# Mutating a nanobody against ribonuclease P protein

The target is the ribonuclease P protein component from Candidatus Uhrbacteria.

Target sequence: MLTRPQRLVREEDFTRVYRRGRQARGGWLTLRVGPGLRGQTRFGIVVPNAVVARAVNRNRIRRQLRALIAHEFSTFPNGFDCIFQVHASPPRTMAEIKAEFMQVREKLNRHS

Starting nanobody, numbered sequentially along the chain: EVQLVESGGGLVQAGGSLRLSCVASGITSSDNIMAWYRQPPGNERDWVATIGGDRTNYADSVKGRFTVSRDNAKNTLYLQMNSLEPEDTATYYCWDLNVAIWGQGTLVTVSS

This is the structural model for those sequences.
Amino acid sequence: MLTRPQRLVREEDFTRVYRRGRQARGGWLTLRVGPGLRGQTRFGIVVPNAVVARAVNRNRIRRQLRALIAHEFSTFPNGFDCIFQVHASPPRTMAEIKAEFMQVREKLNRHS
Amino acid sequence: EVQLVESGGGLVQAGGSLRLSCVASGITSSDNIMAWYRQPPGNERDWVATIGGDRTNYADSVKGRFTVSRDNAKNTLYLQMNSLEPEDTATYYCWDLNVAIWGQGTLVTVSS
């Protein structure tokens, strides 16, 4: 579970990452990373109503992504602000969600 | 192959100044996100500063004393360190988000 200091919550921080961040785009998930304002890397998750219409489904994908962030990004260097944006209908299983999560993470780490 | 080489470290008295350099081979993007970290003796690496595009961010402990900058034509990241304190003693590393590699580090020792 992400702690409060690890969560990206302010609108201006989202805007900064969105406009100035590097991105890696997958089939349904995009990862954006920009310079952070604090020492600990922070993460935000965006699940638009237009993409995932039912709240129960939005809450499910948010929980799944938070779990993956907590587990798979523990070694990511501090000092960044990161946004995971769902841009198309996500799959339902954790295995499929993890596969795309790892793909966008790897794309970002190799080159833009 | 990409390499990051830090230089400019040394012994300096408290209150003094140093400028660190990090030369990156094979990296020419003006929007590249790079950062400085430091590892005090016997401790974990801590974030110092990040630069991406035209934005910079600093750890609270160095804000106002340190300035990160870069010369994209030379593929060089700089850290100007002023008003140095003994607590700034550490090996300083640069890190590049796109290739996810660390440099070798350069030792800064601040004597009281």

The structures and binding effects here are model predictions, so experiments might show something different.

## I33L

Does I33L retain, exceed or fall short of the starting design's binding?

It is predicted to exceed it, and becomes the parent, the design to which further mutations are added. The start has no reliable placement on the target, whereas L33 in CDR1 rests against target V33, G34, P35 and F80. Leucine branches farther from the backbone than isoleucine, which may suit this nonpolar patch.

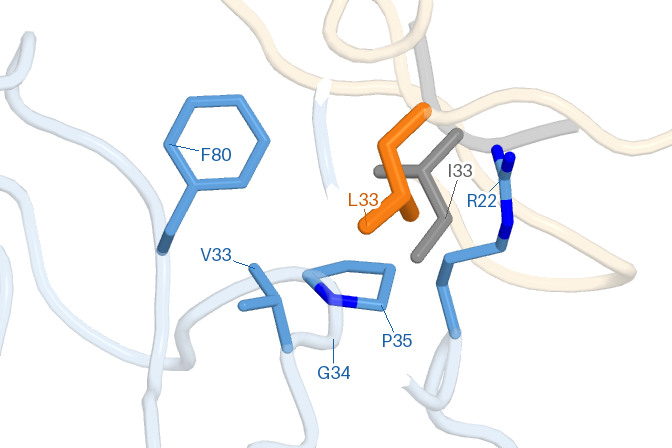
I33L is shown with the old side chain gray, the new one orange, and target R22, V33, G34, P35 and F80 blue. Throughout, dashed lines are the polar contacts of just the one model drawn; the description keeps to bonds found in a majority of the models.

## W95V

What's the binding verdict on W95V?

Unfavorable: predicted binding is far weaker. In CDR3, W95 lies against target F76, P77 and F80, and with valine the binder has no dependable pose. Valine is probably too small to cover these rings.

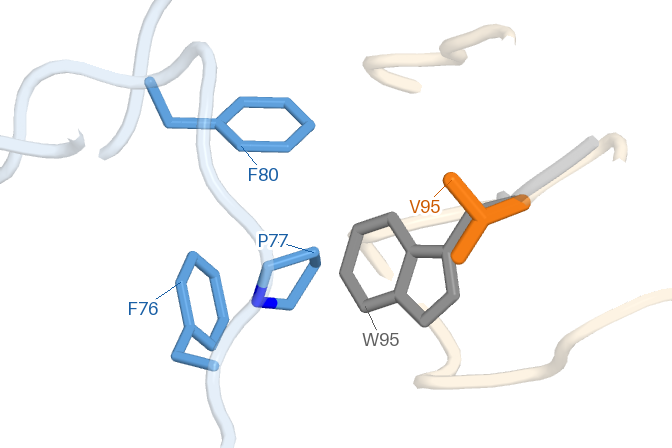
W95V is overlaid on the parent's pose beside target F76, P77 and F80.

## L33F

Following L33F, how does the binder compare with the parent?

It is predicted to bind far worse. Leucine's fit against target V33 through P35 and F80 gives way to an uncertain placement. Phenylalanine is also hydrophobic, so its bulk or shape is the likely problem.

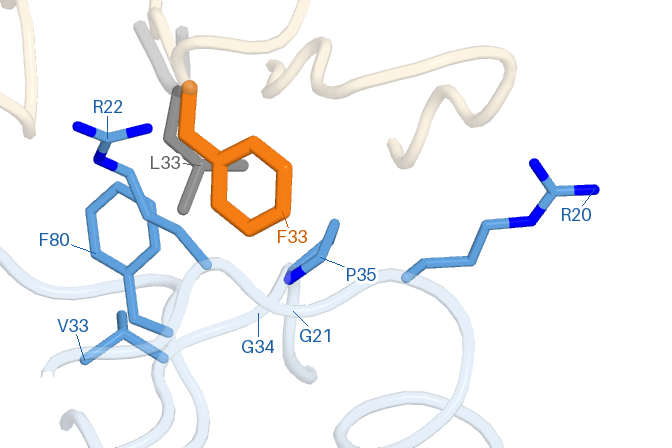
L33F appears with target R22, V33, P35 and F80.

## L33Y

Should I expect L33Y to boost binding?

No, expect a steep decline. The model cannot place this design with confidence. Tyrosine brings a large ring and a hydroxyl, which probably fit poorly where leucine meets target V33 and F80.

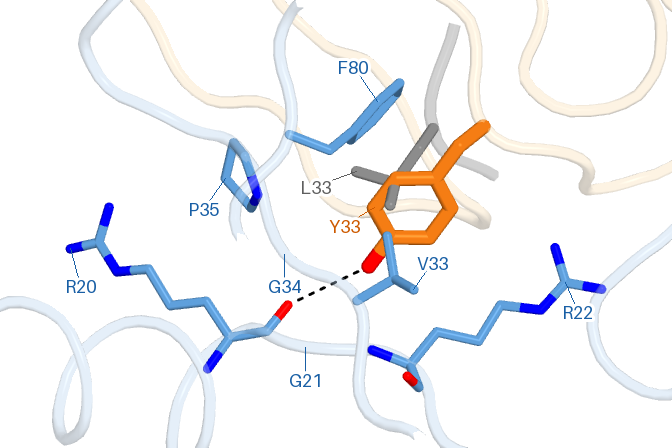
L33Y is drawn near target R22, V33, P35 and F80.

## N57H

How does N57H affect recognition of the target?

Predicted recognition suffers badly. N57 in CDR2 hydrogen-bonds to the backbone of target G36, while the histidine design finds no convincing pose. The ring may be unable to reproduce the smaller amide's bonding geometry.

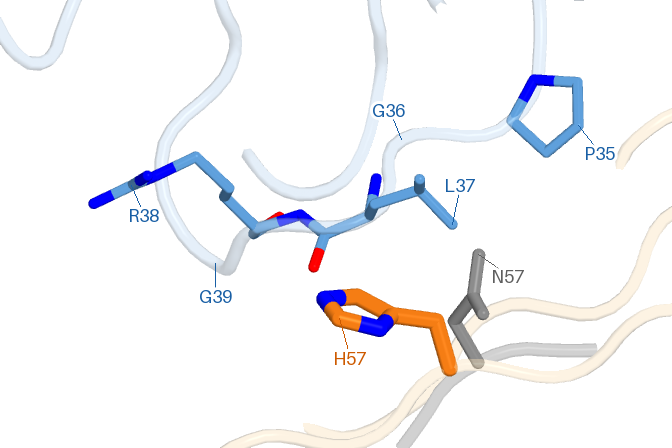
N57H is shown beside target P35 through G39.

## L33K

Does L33K retain, exceed or fall short of the parent's binding?

It falls far short in the prediction, with no trustworthy placement. Lysine would put a charge on the nonpolar patch that leucine covers, near the target's positive R22, which is probably costly.

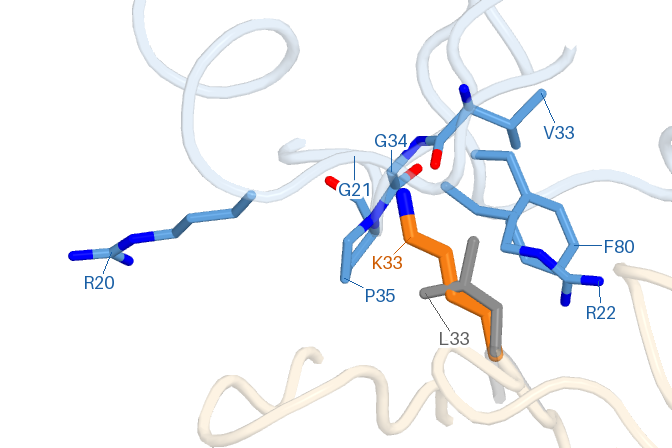
L33K is overlaid on the parent's pose near target R20, R22, V33 and F80.

## G52Q and D54G

What's the verdict on G52Q with D54G?

Unfavorable: computed binding is far weaker, and the pose is uncertain. In the parent's CDR2, G52 grazes target P35 and D54 forms a salt bridge with target R20. Crowding by glutamine or loss of the bridge could be responsible, and this design cannot separate them.

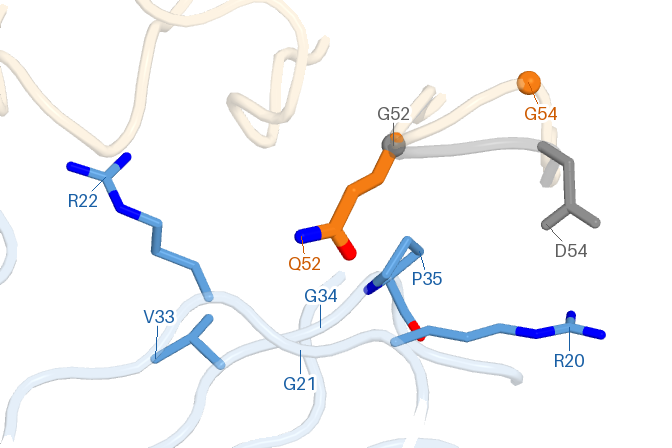
G52Q and D54G are overlaid on the parent's pose near target R20 and P35.

## N98D and V99Y

Following N98D and V99Y, how does the binder compare with the parent?

It is predicted to bind better, and both CDR3 mutations carry forward. Where N98 hydrogen-bonds to target R22, D98 forms salt bridges with R22 and R110, plus packing and backbone hydrogen bonds with R110 and H111. Y99, like valine, leans on target H111.

Binder S29 and D31 also gain bonds to target R110, and binder L97 gains a backbone hydrogen bond to target N109 while leaving V33. An acid between two arginines plausibly helps, though neither mutation is tested alone.

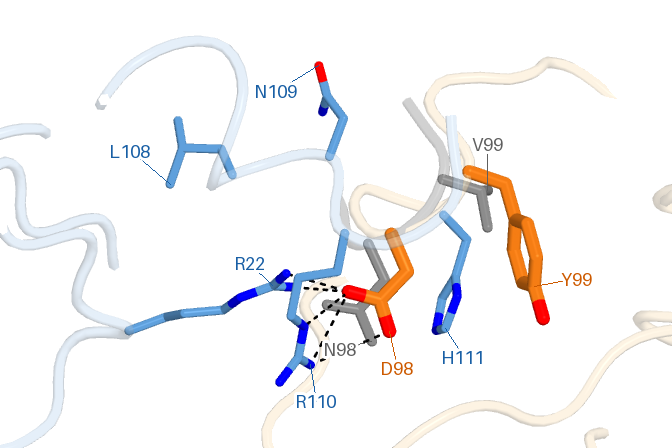
N98D and V99Y appear with target R22 and L108 through H111.

## A100H

Should I expect A100H to strengthen binding?

No, expect a large drop. In CDR3, alanine touches target N109, and histidine reaches L108 too. Some packing appears elsewhere, but binder S29 and D31 lose their bonds to target R110, and binder N32 its bond to R22. The larger side chain may shift the binder unfavorably.

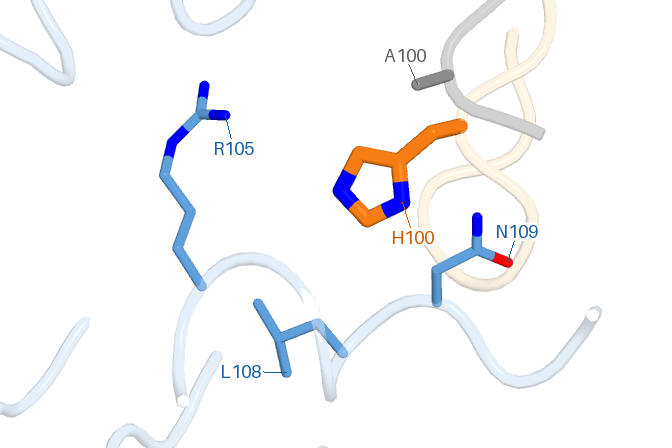
A100H is shown with target R105, L108 and N109.

## T50V and L97W

What do T50V and L97W do to recognition?

Modelled recognition suffers greatly, and no reliable pose emerges. T50 in CDR2 contacts target P35 and F80 and hydrogen-bonds to G79's backbone. L97 in CDR3 nestles against target R22, F76 and L108. A missing hydroxyl and an oversized ring could both contribute.

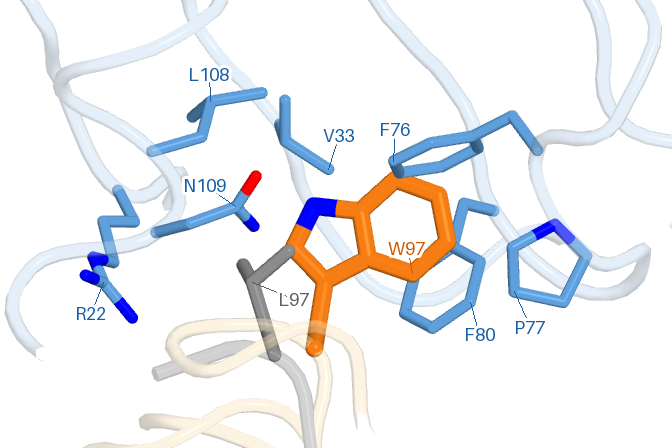
L97W is overlaid on the parent's pose near target R22, F76 and L108.

## D98E and Y99L

Does D98E with Y99L retain, exceed or fall short of the parent's binding?

It is predicted to roughly retain it, and the parent stays. E98 keeps the salt bridge to target R22 but gives up R110 and H111, while L99 loses tyrosine's contact with H111. Binder S29 and D31 switch from target R110 to R22, which may compensate.

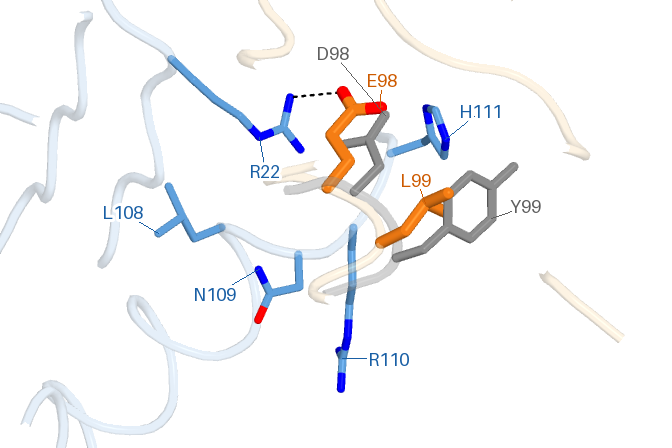
D98E and Y99L are drawn with target R22, R110 and H111.

## L33I

What's the binding verdict on L33I?

Unfavorable: predicted binding is far weaker. Isoleucine still touches target G34 and F80 but misses R22, V33 and P35, which leucine reaches in this parent. The two are isomers, so shape appears to matter beyond hydrophobicity.

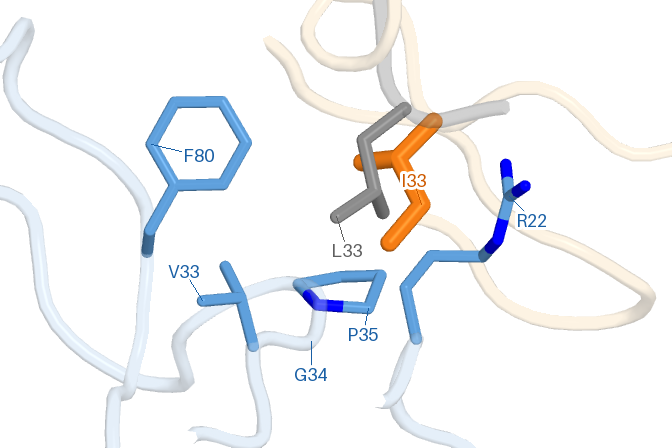
L33I appears beside target R22, V33, G34, P35 and F80.

## S29W and D98Y

Following S29W and D98Y, how does the binder compare with the parent?

It is predicted to bind worse. In CDR1, serine's hydrogen bond to target R110 is gone, and W29 makes no lasting contact. Y98 touches and hydrogen-bonds to target R22 and keeps a backbone bond with R110, but both salt bridges disappear. The lost charge is a plausible cause, though W29 may share the blame.

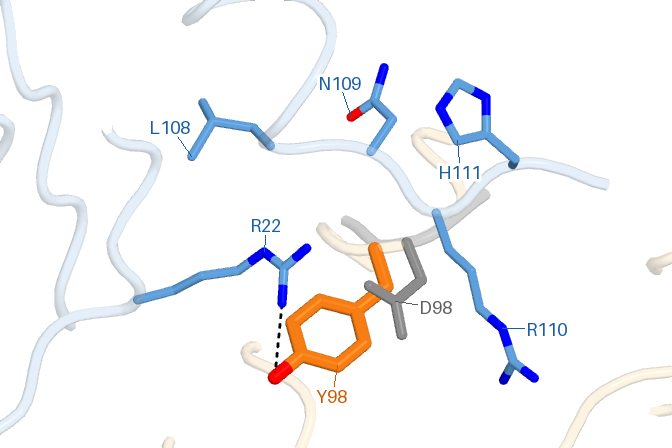
D98Y is shown with target R22, R110 and H111.

## R55W

Should I expect R55W to boost binding?

Yes, a boost is predicted, and this design becomes the parent. R55 in CDR2 presses against target R16 and R20, placing like charges together. Tryptophan keeps those neighbors and adds target V17, G34 and P35. Less repulsion and broader packing probably outweigh the hydrogen bonds lost by binder S29 and N32.

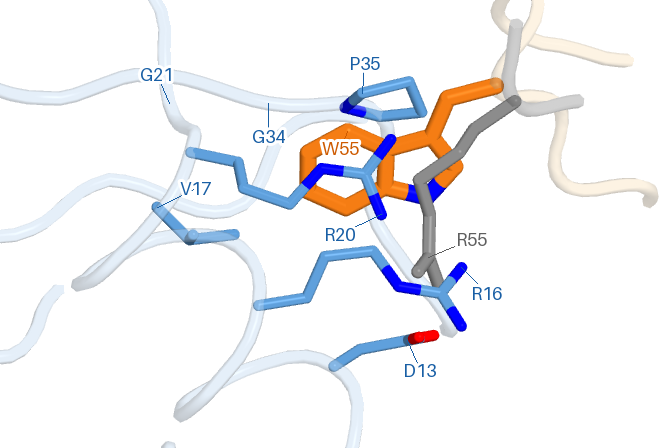
R55W is drawn among target R16, V17, R20, G34 and P35.

## L97Y

How does L97Y affect recognition of the target?

Predicted recognition suffers severely. Leucine fits against target R22, F76 and L108, while the tyrosine design cannot be placed reliably. The site may be too tight for an aromatic ring, consistent with the design containing L97W.

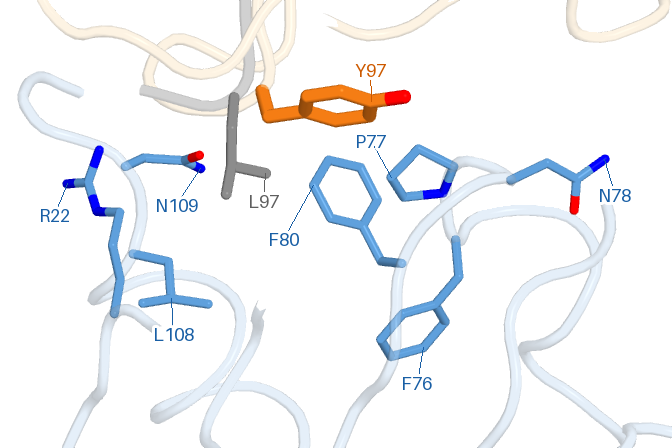
L97Y is overlaid on the parent's pose beside target R22, F76 and L108.

## S29T

Does S29T retain, exceed or fall short of the parent's binding?

It is predicted to fall far short. S29 only brushes target R110 and H111, and threonine holds no steady contact. The salt bridge from binder D31 to target R110 and some packing elsewhere vanish, but the contacts do not readily explain so large a drop.

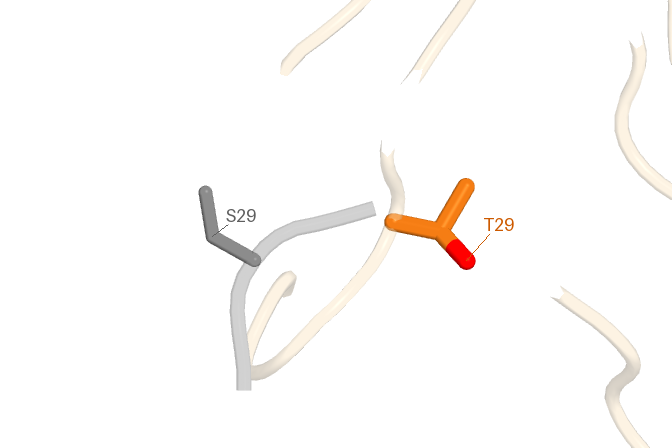
S29T is shown with the parent overlaid on the new pose and no target residue close enough to draw.

## L33T

What's the binding verdict on L33T?

Unfavorable: modelled binding is far weaker, with no settled pose. Threonine is short, polar and branched near the backbone, so it probably cannot match leucine's reach across target R22, V33, G34 and F80.

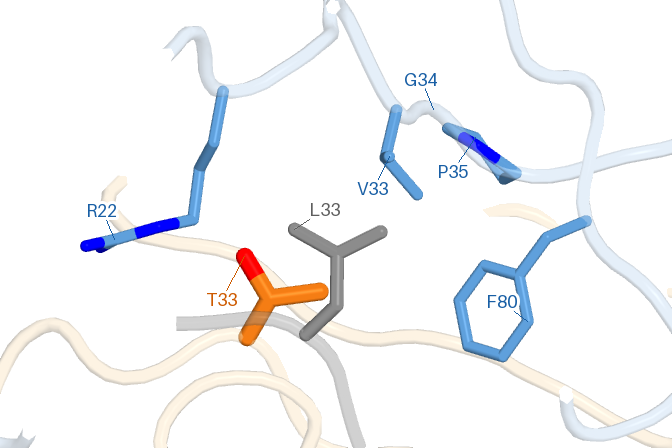
L33T appears with target R22, V33, G34, P35 and F80.

## T50V

Following T50V alone, how does the binder compare with the parent?

It is predicted to bind worse. Valine preserves the contacts with target P35 and F80 but cannot hydrogen-bond to G79's backbone, and binder W55 slips off target V17 and G34. Since valine and threonine have similar shapes, the hydroxyl probably makes the difference.

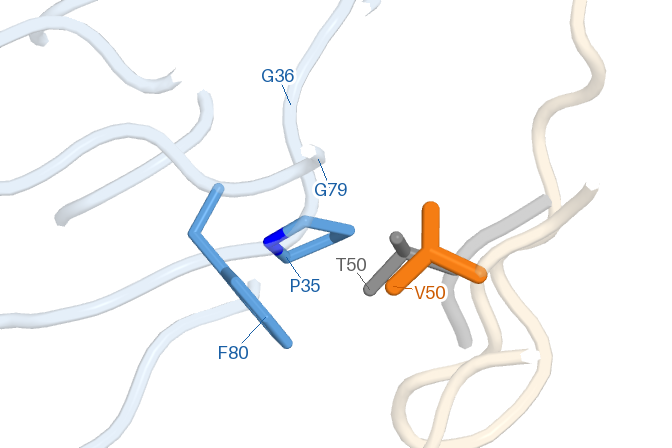
T50V is shown beside target P35, G36, G79 and F80.

## The resulting design

The best design carries I33L, R55W, N98D and V99Y. It has a confidently modelled interface and is predicted to bind far better than the start.

Final sequence: EVQLVESGGGLVQAGGSLRLSCVASGITSSDNLMAWYRQPPGNERDWVATIGGDWTNYADSVKGRFTVSRDNAKNTLYLQMNSLEPEDTATYYCWDLDYAIWGQGTLVTVSS

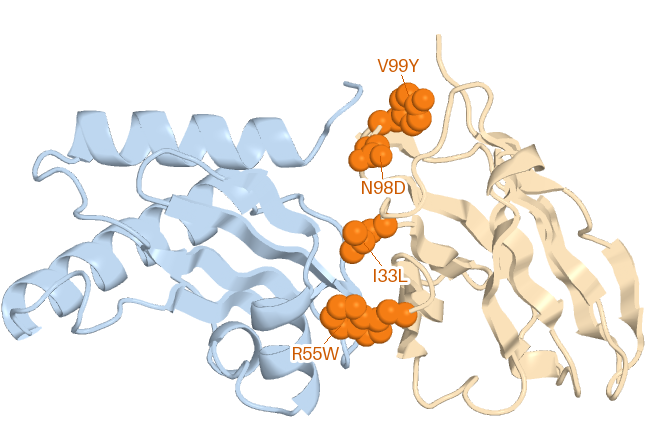
The whole complex shows the target in pale blue, the binder in pale orange and the mutated side chains as orange spheres.

## What does this target want from a binder?

The predictions favor closely fitted hydrophobic side chains on the target's nonpolar surface: binder L33 against V33 and F80, W95 against P77 and F80, and L97 against F76 and L108.

Around that core, they favor neutral, broad binder W55 against target R16 and R20. An acid at binder position 98 near target R22 and R110 also looks useful, although it is only tested alongside mutations at 99. Binder T50 and N57 supply compact polar groups that bond to the target's backbone.

The predictions disfavor aromatic, charged or beta-branched replacements at binder position 33, a small residue at 95, a positive charge at 55 and loss of the hydroxyl at 50. They also argue against added bulk at 29, 57, 97 or 100, and against combining G52Q with D54G.